Mutating a minibinder against Protein K

The target was Protein K from Pseudomonadota.

Target sequence: MKGLKISAFVLIGVALFGCDNSKGKTETESSTSSTPATQASDATAASRPDLSKTQDLIINEAKSQLPKKVDATSTVVDIHKEGDAIIYKYVMDVAKDEMDVDVSKQMTGDALKQLYCLKNNDSLDLFKAAFPAGAVHNYYIGDEIVFSIPLKPADCND

Starting minibinder sequence: NEEEEEEEEEEIIEVLLNNQDQSEIRIFLLEKFFKLLSRYKKIKNKEEAEELLRYLTRVQKIIEKYGDKEIVSFFAPFFKQLFSAIKKKKKKL

However plausible, the structures and binding effects described here were computed, not measured.

1. The first variant, Arg26→Lys, was classed as affinity-enhancing by the prediction. Both side chains, on the binder's second helix, rested against target Leu118. Lysine kept the positive charge with a smaller tip, but the unchanged contact did not explain the gain. This variant became the working design, the base for further mutations.

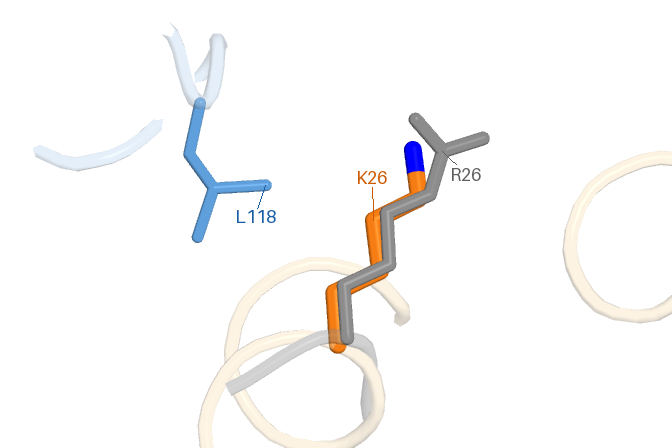
Arg26→Lys beside target Leu118, with the old side chain in gray, the new one in orange and the target residue in blue. The close-ups each come from a single predicted structure, whose polar contacts are dashed; the text goes by what most predictions agree on, which may be fewer bonds.

2. Ala85→Val rendered the binder far less potent in modelled binding. On the fourth helix, alanine had touched target Met107, and valine also reached target Val103. Elsewhere, binder Lys42 gained a salt bridge to target Asp93, but binder Tyr40 left Met107 and binder Gln81 lost its hydrogen bond to target Asp110. The branched side chain may have shifted the helices on the target. Alanine stayed.

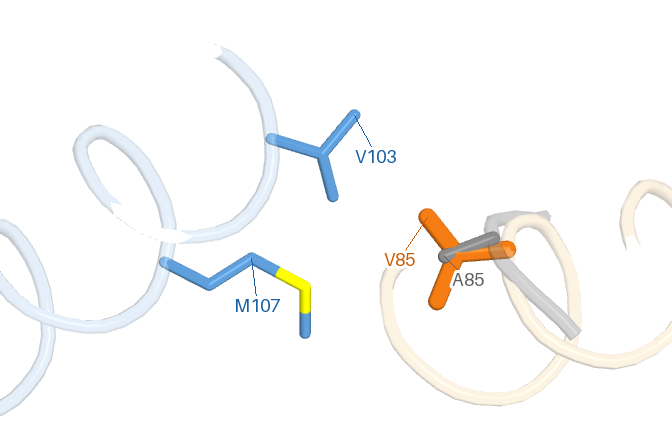
Ala85→Val with target Val103 and Met107.

3. After Lys41→Asp, predicted affinity was much lower. The long lysine on the second helix had lain against target Thr73 and Val94. Aspartate instead touched target Met99 and hydrogen-bonded to target Ser104, while binder Tyr40 lost contact with target Met107. The new bond probably could not repay the cost of placing a carboxylate in partly nonpolar surroundings, and the mutation was dropped.

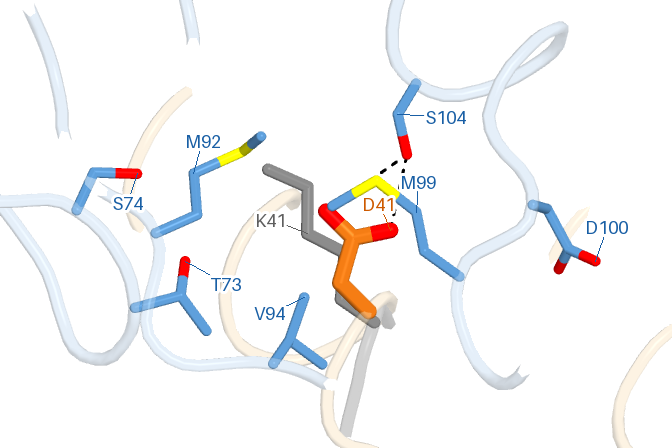
Lys41→Asp among target Thr73, Val94, Met99 and Ser104.

4. Under Phe78→Val, computed binding was impaired. The ring on the fourth helix had covered target Asp110, Ala111 and Gln114, whereas valine only grazed Gln114. Binder Ser38 also lost its hydrogen bond to the backbone of target Thr73. Valine seemed too short to span the gap to the target helix, and phenylalanine was retained.

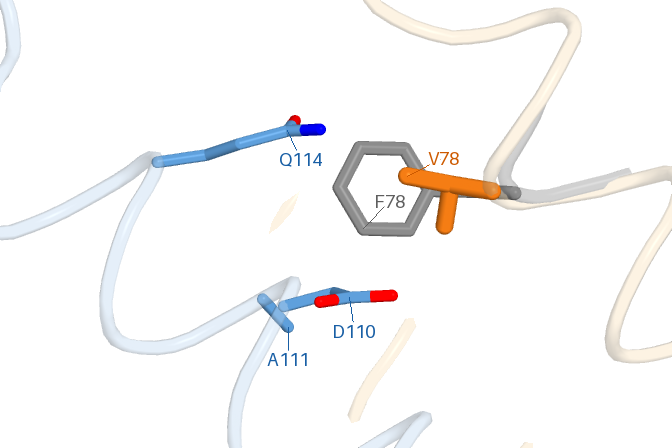
Phe78→Val opposite target Asp110, Ala111 and Gln114.

5. For Gln81→Glu, the predicted binding outlook was strongly negative. Glutamine, on the fourth helix, had leaned on target Met107 and hydrogen-bonded to target Asp110. Glutamate still touched Met107 and added target Gln106, but it replaced a hydrogen-bond donor with a negative charge close to Asp110. Since the two side chains have nearly the same shape, repulsion and the lost bond were the likely causes. Glutamine stayed.

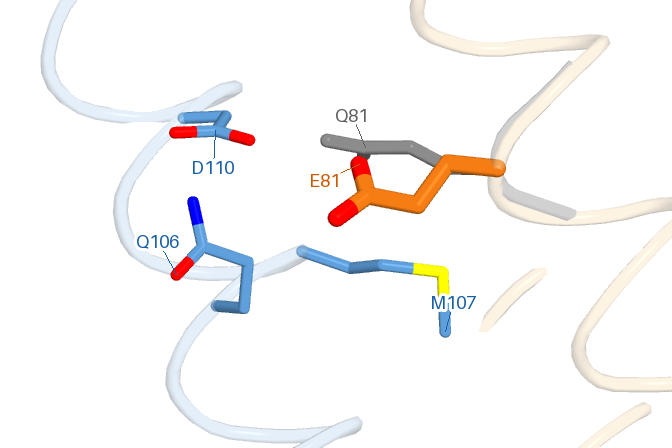
Gln81→Glu near target Gln106, Met107 and Asp110.

6. In modelled binding, Ser23→Gln was neither a clear gain nor a clear loss relative to the working design. This second-helix position traded a hydrogen bond with target Asn121 for one with the backbone of target Asn120, apparently an even exchange along that loop. Binder Ser38 again lost its bond to the backbone of target Thr73, suggesting that this loss alone need not be costly. The mutation was not kept.

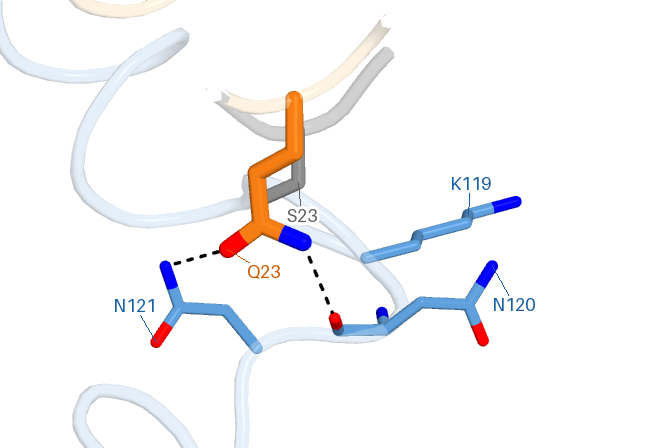
Ser23→Gln beside target Lys119, Asn120 and Asn121.

7. The Phe34→Arg variant was predicted to be severely affinity-reducing. From the second helix, phenylalanine had nestled among target Phe9, Thr108, Ala111 and Leu112. With arginine, the binder could not be placed reliably on the target, so no new contacts could be read. This largely hydrophobic patch presumably offered little to compensate a buried charge. The variant was discarded.

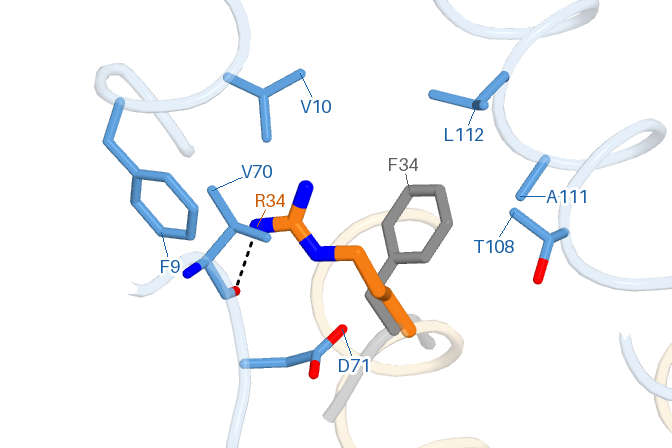
Phe34→Arg with target Phe9, Thr108, Ala111 and Leu112.

8. Phe33→Met + Phe78→Tyr made the binder much less potent at binding in the prediction. Phe33, on the second helix, had touched target Met107 and Ala111, but methionine found no lasting partner. At position 78, tyrosine retained Ala111 and gave up target Asp110 and Gln114. Binder Tyr40 and Phe74 lost contact with target Met107 and Leu118, respectively, although binder Lys89 gained a hydrogen bond to the backbone of target Glu98. Thinner packing plausibly explained the decline, but neither mutation could be blamed alone. Both were dropped.

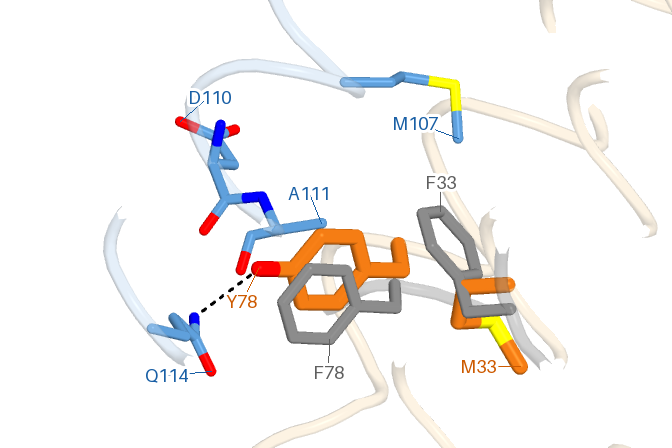
Phe33→Met + Phe78→Tyr facing target Met107, Asp110, Ala111 and Gln114.

9. After Ser23→Tyr, the expected affinity was lower. Tyrosine still hydrogen-bonded to target Asn121 and also lay against that residue and target Leu118. Binder Glu31 gained contact with target Phe9, while binder Ser38 lost the same backbone bond as in the neutral glutamine variant. The contacts thus gave no clear reason for the decline, a reminder that added packing need not help. Serine remained.

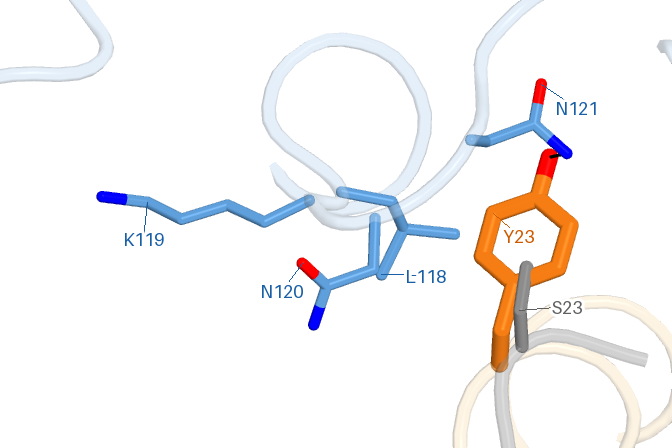
Ser23→Tyr beside target Leu118, Lys119, Asn120 and Asn121.

10. Predicted binding was essentially preserved under Leu82→Tyr. Either side chain reached target Met107 from the fourth helix. With tyrosine, binder Leu30 lost contact with target Ala111, and binder Phe33 parted from both Met107 and Ala111. The position seemed to accommodate a ring without profiting from it, so the working design kept leucine.

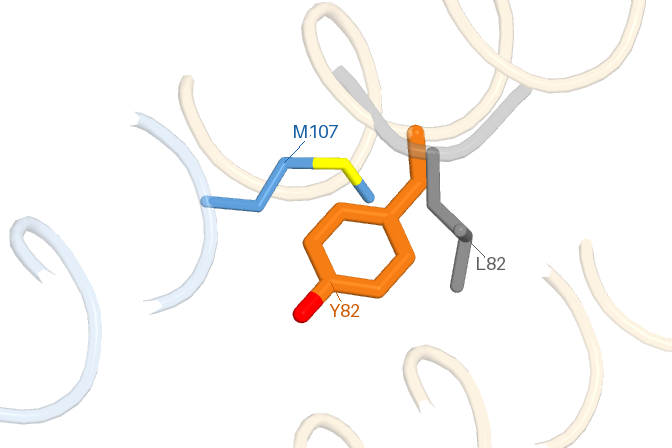
Leu82→Tyr next to target Met107.

11. The computed binding outlook for Ser23→Gln + Ala85→Trp was sharply negative. Serine had hydrogen-bonded to target Asn121 and alanine had touched target Met107, but the variant yielded no trustworthy bound arrangement. Because Ser23→Gln alone had been neutral, tryptophan was the likelier cause. Together with the valine result, this suggested little room for bulk at binder position 85. Neither mutation was carried forward.

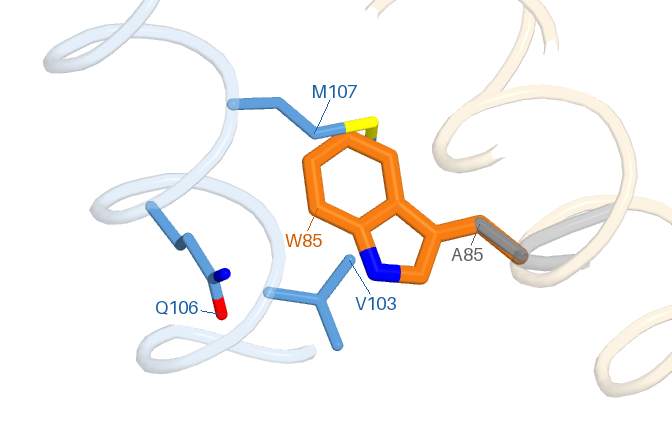
Ala85→Trp, with the variant laid onto the working design's pose, near target Val103, Gln106 and Met107.

12. In terms of predicted binding, Leu37→Ile was an improvement over the working design. Leucine, on the second helix, had contacted target Met107 and Thr108, and isoleucine kept only Met107. Binder Glu31 also left target Ser7, and binder Phe33 left target Met107 and Ala111. These losses did not explain the gain, though branching closer to the backbone may have given a better fit against Met107. Ile37 joined Lys26 in the working design.

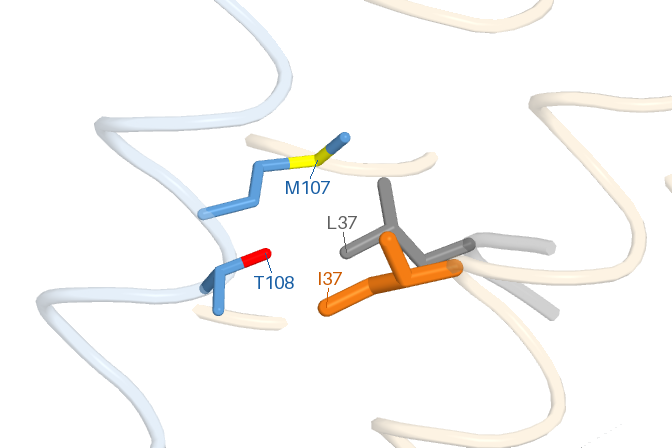
Leu37→Ile with target Met107 and Thr108.

13. The prediction classed Lys89→Tyr as strongly affinity-reducing. Lysine, on the fourth helix, had merely brushed target Glu98, yet with tyrosine the binder's placement became uncertain. A positive charge near this acidic residue may have helped, or the ring may have fitted poorly, but so faint a contact could not account for so large an effect. Lysine was retained.

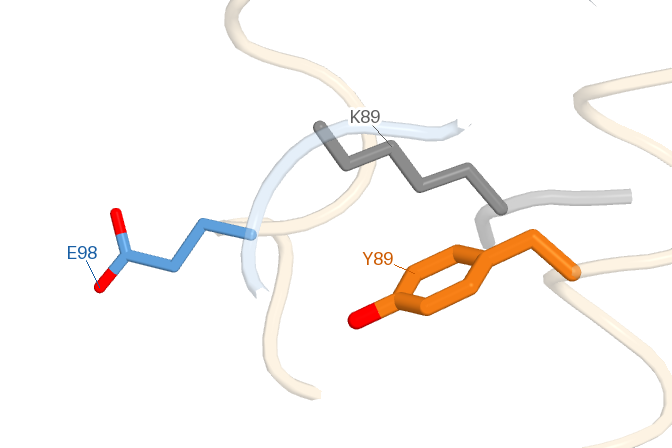
Lys89→Tyr near target Glu98.

14. Phe34→Leu + Lys41→Gln rendered the binder more potent in modelled binding. In the working design, Phe34 had touched target Ala111 and Leu112; leucine kept both and added target Thr108, staying hydrophobic where arginine had introduced a charge. Lys41 had rested along target Thr73, Val94 and Met99, whereas glutamine hydrogen-bonded to Thr73 and target Ser104. Its neutral amide could plausibly serve these hydroxyl groups without the charge penalty inferred for aspartate. Neither mutation was tested alone, so the credit belonged to the pair, and both entered the working design.

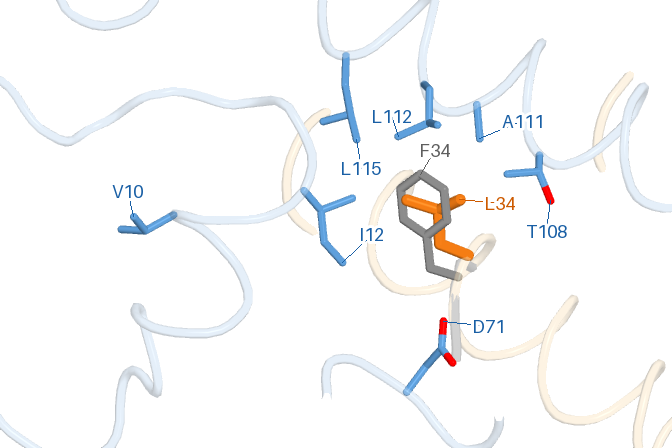
Phe34→Leu among target Thr108, Ala111, Leu112 and Leu115.

15. After Ile27→Glu, predicted affinity was about the same. Isoleucine, on the second helix, had contacted target Phe9, Leu115 and Leu118, and glutamate held on to Leu118 alone. Binder Ser23 switched its hydrogen bond from target Asn121 to the backbone of target Lys119, and binder Glu31 regained target Ser7. These adjustments may have offset the lost hydrophobic contact. The mutation was not adopted.

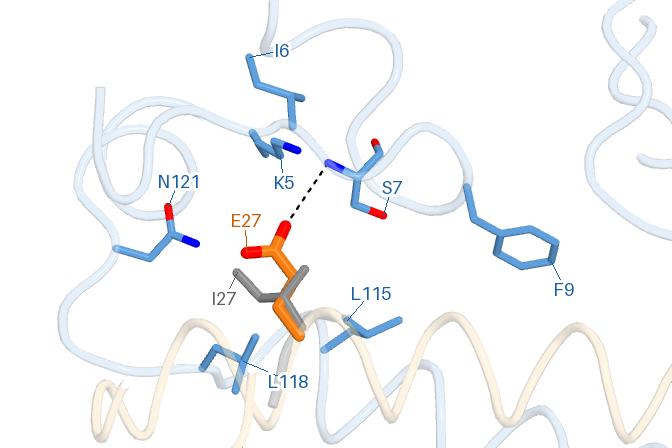
Ile27→Glu with target Ser7, Phe9, Leu115, Leu118 and Asn121.

The best design overall carried Arg26→Lys + Phe34→Leu + Leu37→Ile + Lys41→Gln. It was predicted to bind far better than the starting minibinder, and its interface was modelled with confidence.

Final sequence: NEEEEEEEEEEIIEVLLNNQDQSEIKIFLLEKFLKLISRYQKIKNKEEAEELLRYLTRVQKIIEKYGDKEIVSFFAPFFKQLFSAIKKKKKKL

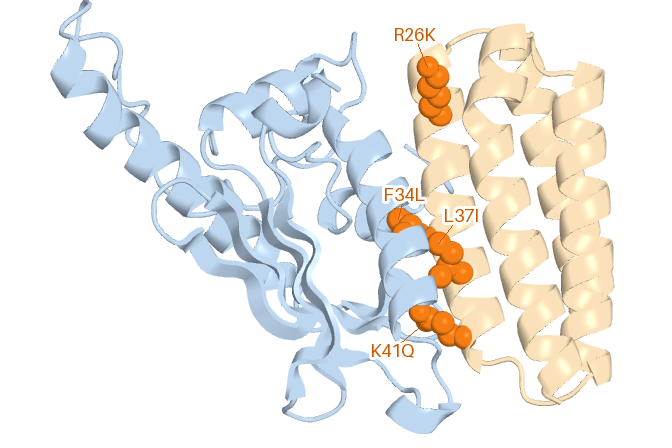
The whole final complex, with the target in pale blue, the binder in pale orange and the side chains that differ from the start as orange spheres.

The predictions favored a binder whose second and fourth helices laid a hydrophobic face along the target from Met107 to Leu118. Binder Leu30, Leu34, Ile37, Tyr40, Phe78, Leu82 and Ala85 carried much of that face. Within it, the preferred choices were a nonpolar residue at 34, isoleucine at 37, phenylalanine at 78 and a small side chain at 85, with lysine ahead of arginine nearby at 26.

Around that face, the predictions favored matched polar partners. Neutral amides suited binder position 81, opposite target Asp110, and position 41, between target Thr73 and Ser104, although Gln41 was tested only with Leu34. Binder Ser38 hydrogen-bonded to the target segment from Asp71 to Thr73, and binder Lys42 and Lys88 formed salt bridges with target Asp93 and Asp100, respectively; these positions were never varied. Glutamine at binder position 23, glutamate at 27 and tyrosine at 82 were tolerated without benefit. The predictions argued against acids at 41 or 81, arginine at 34, valine at 78, added bulk at 85, tyrosine at 23 or 89, and Met33 combined with Tyr78.